Client: The target is a stress-response A/B barrel domain-containing protein from a Flavobacteriaceae bacterium: MSEQKIRLKWDFRGPEAKQTAKHFLTHLIEFLHKENLSRYNKESFQGIEQASTNFYSVFLIIESKELTFFKEHLKPHRAFYEES

The starting nanobody, numbered sequentially, is: EVQLVESGGGLVQPGGSLRLSCAASGVTSSTYDSGWFRQAPGKGREFVATHIRISGRVRTNYADSVKGRFTISRDNAGNSVYLQMNSLRAEDTAVYYCLFIKILSGYEIDLNDYWGQGTQVTVSS

The two are predicted to dock like this:
């Protein structure tokens, strides 16, 4: 309840966007495992979204305290406070 | 643009207290959130506390290592943020940085951060 969550997004555009997003999600899962952050490797916290033709995004929902860590290591393109 | 200056650091014995201040200049009427991070020698920056306003509510979050000992606050004008540090321990020794985060629109966070230059806190007997 008191923990603020943040939705991170990585955006992929172009004819290979879907495949690139899938490869990034695979690397994200491996990264989270390597860093002992596997608690985020759940469907409720990560996935792929299609915004439009040839535009896909990978998302990850994190606790706000880890924003700087993820910014430095994975360089998300966008971030949003999560309302849930 | 926003410029931040931290102050209030110093040398203190274990169990003591310090109050850090962060003065912001160049702040507009835009909504900004704020926080404190720290960096010990040879380590990366570690989250300490945030002061966030969402949907008219103020939410504060703390690192587990400082919960119950540290309190973040912000003045009503929004130009200063504070960190009250009580029951200080040797592991709290670090350079403390304040951070201001601009809210772009809706709930989007501007990933271009504004950081101060830091203020040293040393806890030693």
């Amino acid at each position: 309840m008191s923990e603020q969550k943040i939705r991170l997004k990585w955006d992929f555009r172009g004819p290979e966007a879907k495949q690139t997003a899938k490869h990034f999600l695979t690397h994200l899962i491996e990264f989270l495992h390597k860093e002992n952050l596997s608690r985020y490797n759940k469907e409720s916290f990560q996935g792929i979204e299609q915004a439009s033709t040839n535009f896909y995004s990978v998302f990850l929902i994190i606790e706000s305290k880890e924003l700087t860590f993820f910014k430095e290591h994975l360089k998300p393109h966008r971030a949003f406070y999560e309302e849930s | 643009e926003v410029q931040l200056v931290e102050s209030g650091g110093g040398l203190v014995q274990p169990g003591g207290s310090l109050r850090l201040s962060c003065a912001a200049s160049g702040v507009t009427s835009s909504t900004y959130d704020s926080g404190w991070f720290r960096q010990a020698p040879g380590k990366g920056r570690e989250f300490v506390a945030t002061h966030i306003r969402i949907s008219g509510r103020v939410r504060t979050n703390y690192a587990d290592s400082v919960k119950g000992r540290f309190t973040i606050s912000r003045d009503n004008a929004g130009n200063s943020v504070y960190l009250q540090m009580n029951s200080l321990r040797a592991e709290d020794t670090a350079v403390y940085y304040c951070l201001f985060i601009k809210i772009l629109s809706g709930y989007e966070i501007d990933l271009n951060d504004y950081w101060g230059q830091g203020t040293q806190v040393t806890v030693s007997s």

Consultant: All structures and outcomes here are computational predictions, untested by experiment.

Client: What does Tyr107Asn do in the binder's CDR3? The tyrosine touches and hydrogen-bonds to target Tyr81 and Glu83, with Tyr81 held backbone to backbone.

Consultant: Predicted binding is essentially unchanged, so Tyr107 stays. Asparagine loses Glu83 but keeps the backbone pairing and adds a hydrogen bond to Tyr81's main chain. The ring seems dispensable.

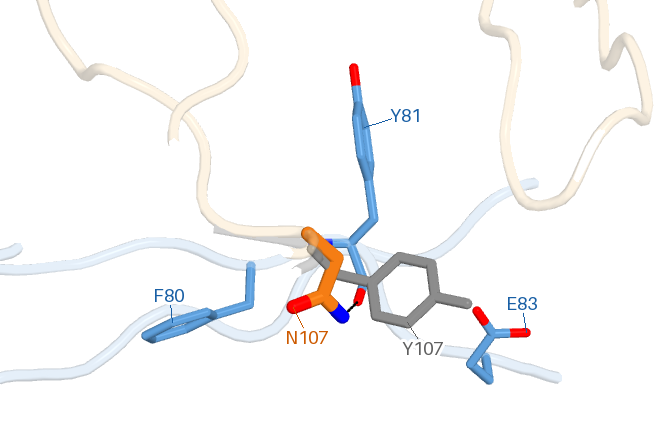
Tyr107Asn near target Phe80, Tyr81 and Glu83, with the old side chain gray, the new one orange and target residues blue. Here and below, any dashes link polar atoms that lie close in one sampled model; the text goes by what most predictions agree on, which may be fewer bonds.

Client: And Asp33Tyr in CDR1? The aspartate lies against target Tyr81 and hydrogen-bonds to it.

Consultant: This variant underperforms in silico and is dropped. It has no reliable modelled placement on the target. Perhaps a bulky ring cannot fit where the short polar side chain meets Tyr81.

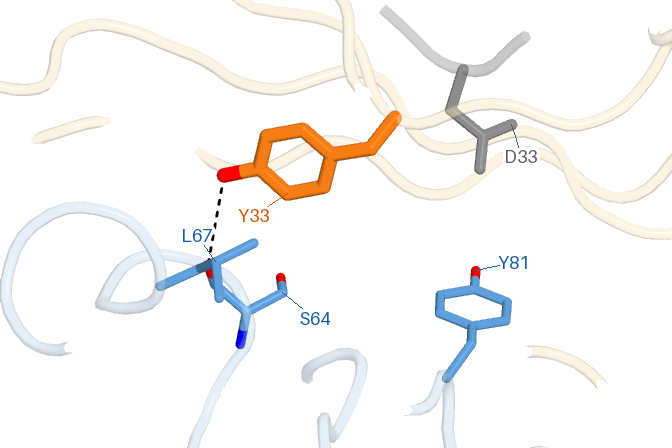
Asp33Tyr with target Ser64, Leu67 and Tyr81.

Client: In CDR3, Ile109 touches target Ile6, Ala79, Phe80 and Tyr81, and pairs with Ala79's backbone. What about Ile109Met?

Consultant: It performs on a par with the reference, which stands. Methionine keeps everything but the Phe80 contact, suggesting that another hydrophobic shape can serve here.

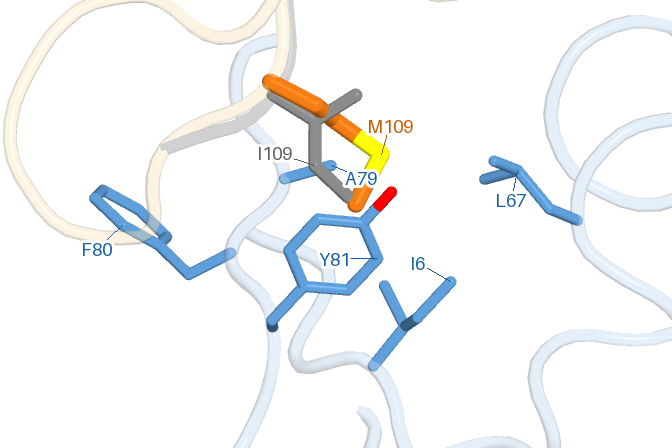
Ile109Met among target Ile6, Leu67, Ala79, Phe80 and Tyr81.

Client: How does Ile54Phe fare in CDR2, where isoleucine rests against target Gln4 and Tyr81?

Consultant: It is predicted to improve binding and becomes the reference. Phenylalanine retains both partners and also reaches Glu83. Its broad, flat ring probably covers this surface more fully.

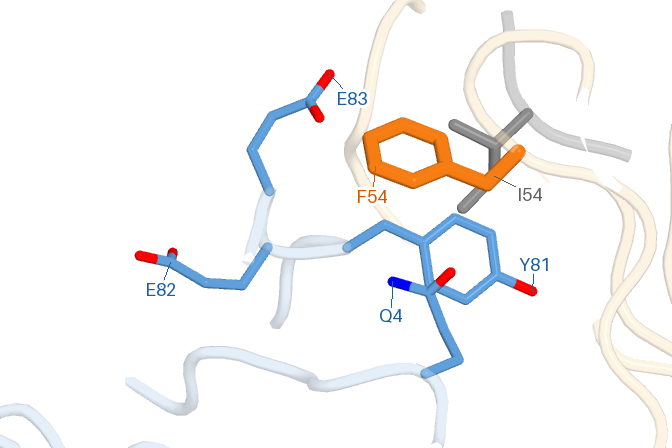
Ile54Phe beside target Gln4, Tyr81, Glu82 and Glu83.

Client: Next door, Ser55 hydrogen-bonds to target Glu83. What happens with Ser55Pro?

Consultant: The replacement is predicted to impair binding, so serine stays. Proline cannot donate that bond and only grazes the target. Binder Phe54 also loses target Gln4 and Glu83, and binder Asn61 loses its bond to target Glu3, so proline's rigidity may distort the loop.

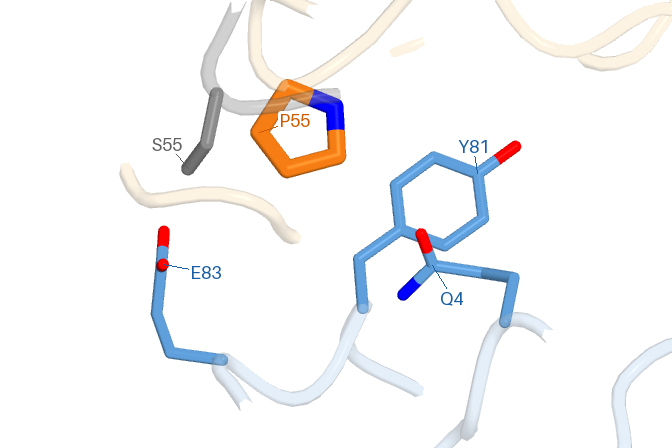
Ser55Pro with target Gln4, Tyr81 and Glu83.

Client: What about Leu111Asp in CDR3? The leucine contacts target Lys71, Arg78 and Ala79, and its backbone hydrogen-bonds to Lys71.

Consultant: It underperforms by a wide margin in silico and is rejected. No dependable bound arrangement emerges. Despite the positive charges nearby, this site likely needs nonpolar packing, and burying a carboxylate would be costly.

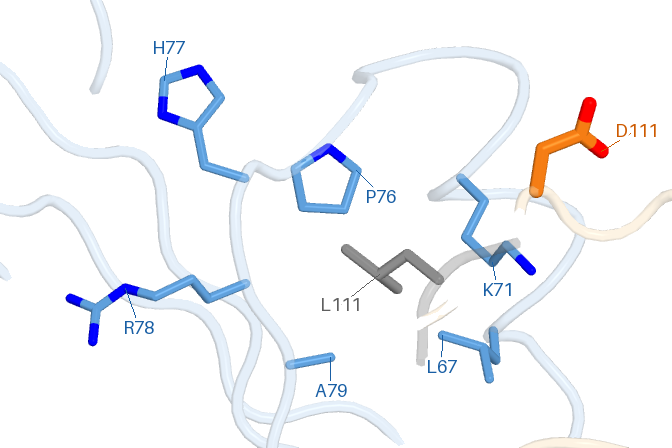
Leu111Asp, overlaid on the earlier design's pose, with target Leu67, Lys71, Pro76, His77, Arg78 and Ala79.

Client: In the present reference, Tyr107's only steady contact is its backbone pairing with target Tyr81. What does Tyr107Gly do?

Consultant: The variant outperforms in silico and takes over as the reference. The pairing survives without a side chain, and binder Ile109 gains target Leu67. Shedding the ring may let the loop settle, though asparagine gave no such gain earlier.

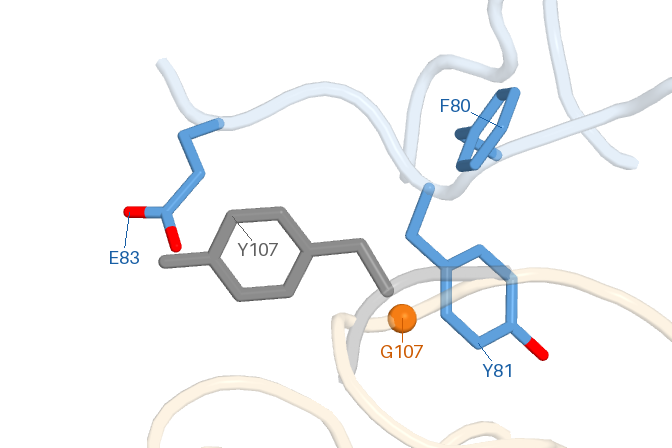
Tyr107Gly near target Phe80, Tyr81 and Glu83.

Client: And Ile103Thr, at a CDR3 residue that leans on target Tyr81?

Consultant: There is little predicted difference, and Ile103 is retained. Threonine, similarly branched, still meets Tyr81, so this contact apparently tolerates some polarity.

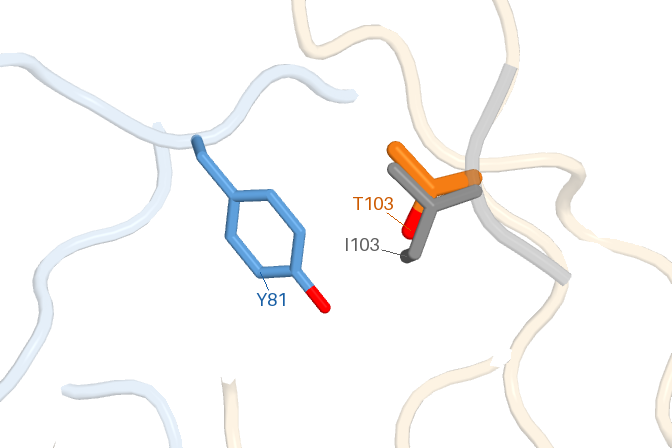
Ile103Thr beside target Tyr81.

Client: Phe54 spans target Gln4, Tyr81 and Glu83. How does Phe54Leu compare?

Consultant: It is predicted to impair binding severely, and phenylalanine stays. Leucine holds only Tyr81, although binder Leu111 picks up target Pro76. With isoleucine also behind phenylalanine, the ring's reach seems to matter more than hydrophobicity alone.

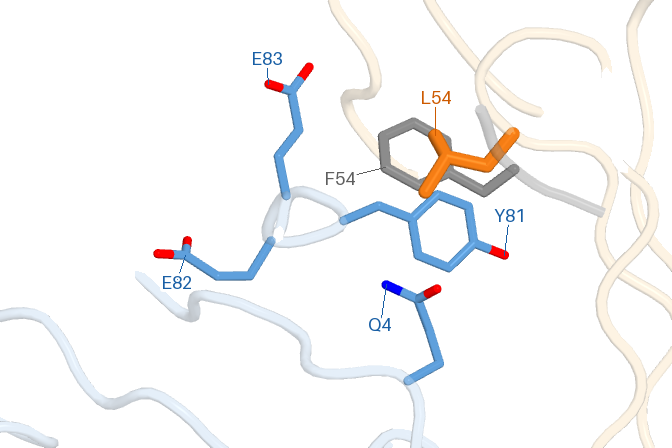
Phe54Leu with target Gln4, Tyr81, Glu82 and Glu83.

Client: Asp113 in CDR3 forms a salt bridge with target Lys71. What comes of Asp113Phe?

Consultant: Predicted binding improves, making this the new reference. The ring lies against Leu67, Thr68 and Lys71 on a target helix, while binder Leu111 gives up its packing against Lys71. Covering that patch is plausibly worth more than a salt bridge competing with water.

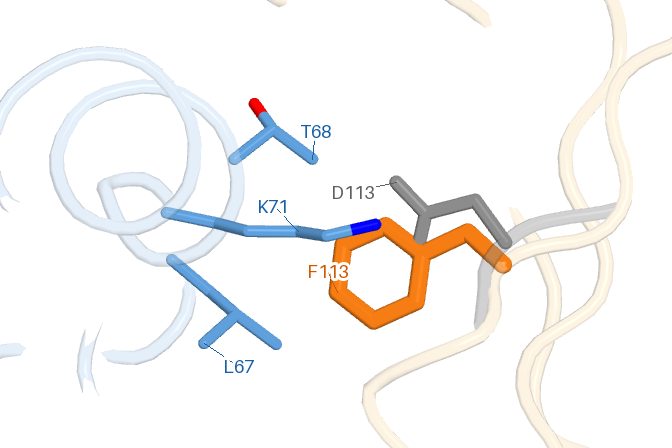
Asp113Phe against target Leu67, Thr68 and Lys71.

Client: What about Asp33Gly, given the aspartate's hydrogen bond and packing with target Tyr81?

Consultant: It underperforms in silico, so Asp33 remains. Glycine scarcely reaches Tyr81, and contacts gained by binder Ser55 and Ile109, with target Glu83 and Phe80 respectively, do not compensate. Together with the tyrosine result, this suggests a need for a compact hydrogen-bonding side chain.

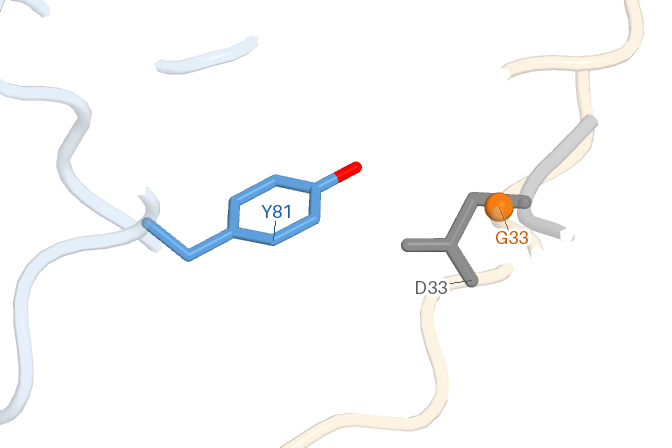
Asp33Gly beside target Tyr81.

Client: Leu111 now touches target Arg78 and Ala79, with its backbone bonded to Lys71. And Leu111Lys?

Consultant: Binding is predicted to suffer, and leucine is kept. Lysine preserves the backbone bond but loses the packing. Both charges fare poorly here, which points to a hydrophobic requirement.

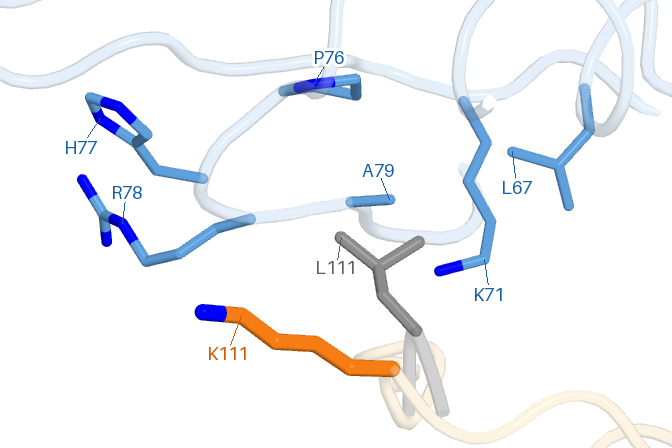
Leu111Lys among target Leu67, Lys71, Pro76, His77, Arg78 and Ala79.

Client: In CDR2, Ile52 sits against target Gln4 and Tyr81. What does Ile52Gln do?

Consultant: The reference outperforms it in silico and stands. Glutamine trades both contacts for a hydrogen bond to target Ser64, and binder Asn61 loses its bond to target Glu3. The new polar link probably cannot repay the lost packing.

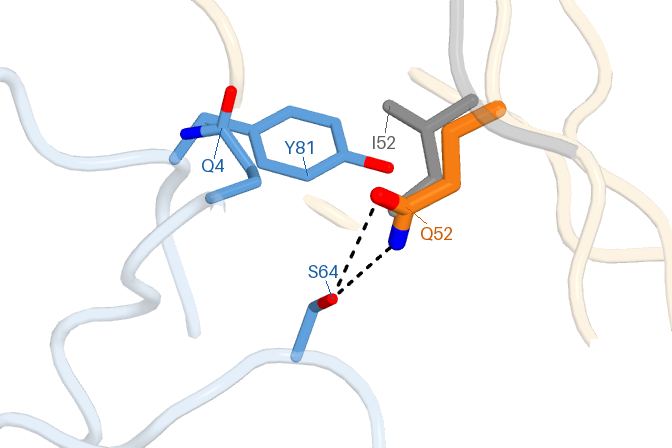
Ile52Gln with target Gln4, Ser64 and Tyr81.

Client: How about Ile101Ser in CDR3, where isoleucine only brushes target Leu67?

Consultant: The prediction hardly moves, and the reference is unchanged. Serine has no consistent target partner, so the original contact presumably contributes little.

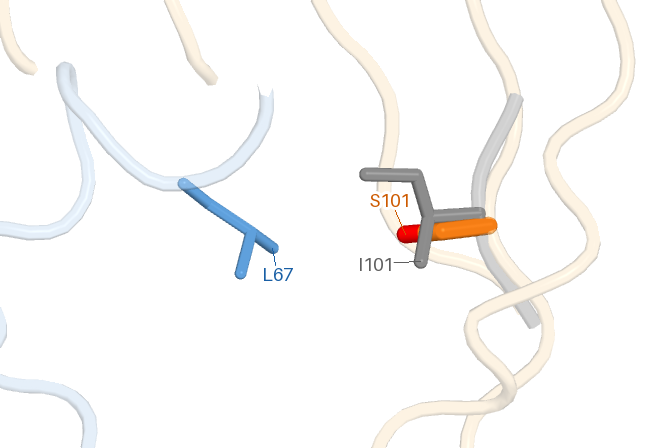
Ile101Ser near target Leu67.

Client: Gly107 pairs with target Tyr81 through the backbone alone. What happens with Gly107Ser?

Consultant: The two are about level in silico, so glycine stays. Serine keeps the pairing and touches Tyr81, while binder Ser55 bonds to target Glu83. There appears to be room for a small side chain.

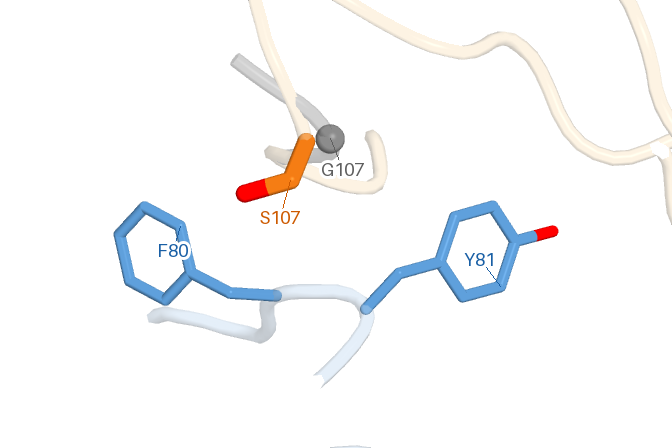
Gly107Ser beside target Phe80 and Tyr81.

Client: And Gly107Asn, at that same backbone contact?

Consultant: Predicted binding is again comparable, and glycine remains. Asparagine keeps the pairing, touches target Phe80 and Tyr81, and adds a bond to Tyr81's main chain. Binder Ser55 gains target Glu83, and binder Ile109 gains target Phe80. The contacts do not explain why asparagine matches tyrosine earlier and glycine now, but the backbone bond is common to all.

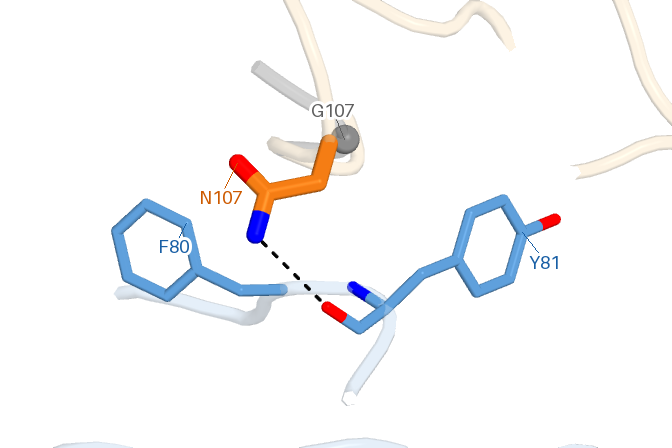
Gly107Asn beside target Phe80 and Tyr81.

Client: Ile109 currently contacts target Ile6, Leu67, Ala79 and Tyr81, still pairing with Ala79's backbone. What about Ile109Val?

Consultant: It makes no clear difference in silico and is not adopted. Valine loses Ile6 and Leu67, gains Phe80 and keeps the rest, while binder Ser55 bonds to target Glu83. As with methionine, backbone pairing plus a hydrophobic side chain seems sufficient.

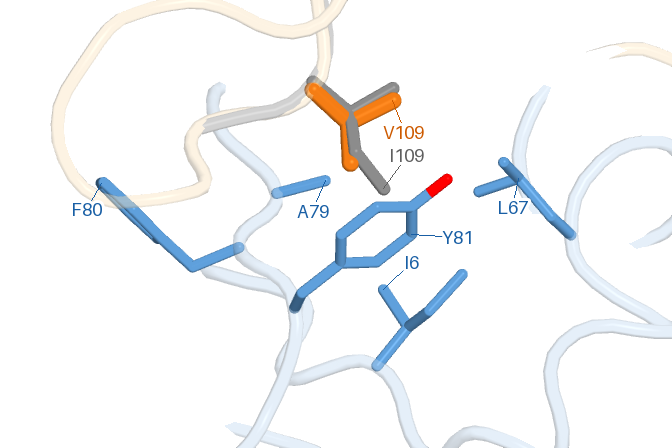
Ile109Val among target Ile6, Leu67, Ala79, Phe80 and Tyr81.

Client: Glu108 in CDR3 lies against target Phe80. How does Glu108Arg fare?

Consultant: It outperforms the reference in silico and is carried forward. Arginine contacts target Arg78 as well as Phe80, while binder Ser55 and Ile109 gain target Glu83 and Phe80 respectively. Those side gains also appear in neutral or weaker variants, so arginine's own long, flat-ended side chain is the likelier cause, despite the like charge nearby.

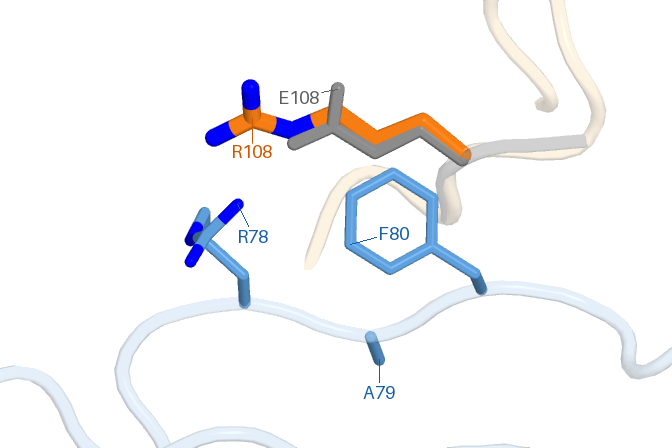
Glu108Arg with target Arg78, Ala79 and Phe80.

Client: Which design is best overall?

Consultant: The one combining Ile54Phe, Tyr107Gly, Glu108Arg and Asp113Phe. It far outperforms the start in silico, with a confidently modelled interface. Its sequence is: EVQLVESGGGLVQPGGSLRLSCAASGVTSSTYDSGWFRQAPGKGREFVATHIRFSGRVRTNYADSVKGRFTISRDNAGNSVYLQMNSLRAEDTAVYYCLFIKILSGGRIDLNFYWGQGTQVTVSS

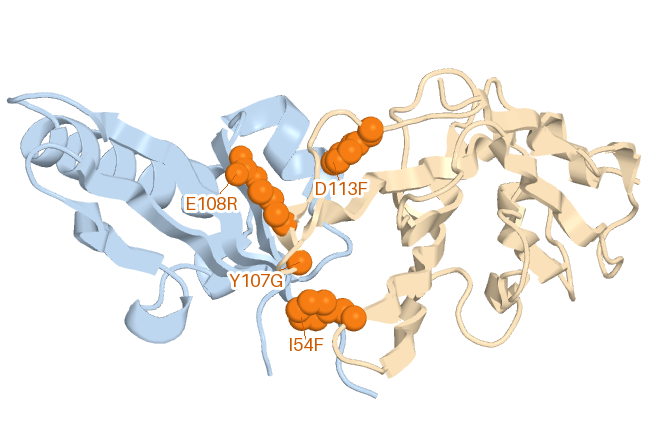
The final complex, with the target pale blue, the binder pale orange and side chains that differ from the start as orange spheres.

Client: So what does this target want from a binder?

Consultant: The predictions favor a CDR3 that pairs with the target's strand, backbone to backbone, through binder positions 107 and 109 against target Tyr81 and Ala79. Glycine, serine or asparagine suits 107, and isoleucine, methionine or valine suits 109. Around target Tyr81, they favor the binder's compact, polar Asp33, hydrophobic Ile52 and aromatic Phe54, with Ser55 available to bond to target Glu83. They also favor binder Leu111 against target Arg78 and Ala79, binder Phe113 on the helix bearing Leu67, Thr68 and Lys71, and binder Arg108 beside target Phe80. Binder positions 101 and 103 tolerate the small polar replacements tried.

The predictions argue against either charge at 111, tyrosine or glycine at 33, glutamine at 52, proline at 55, and exchanging the ring at 54 for a smaller aliphatic side chain.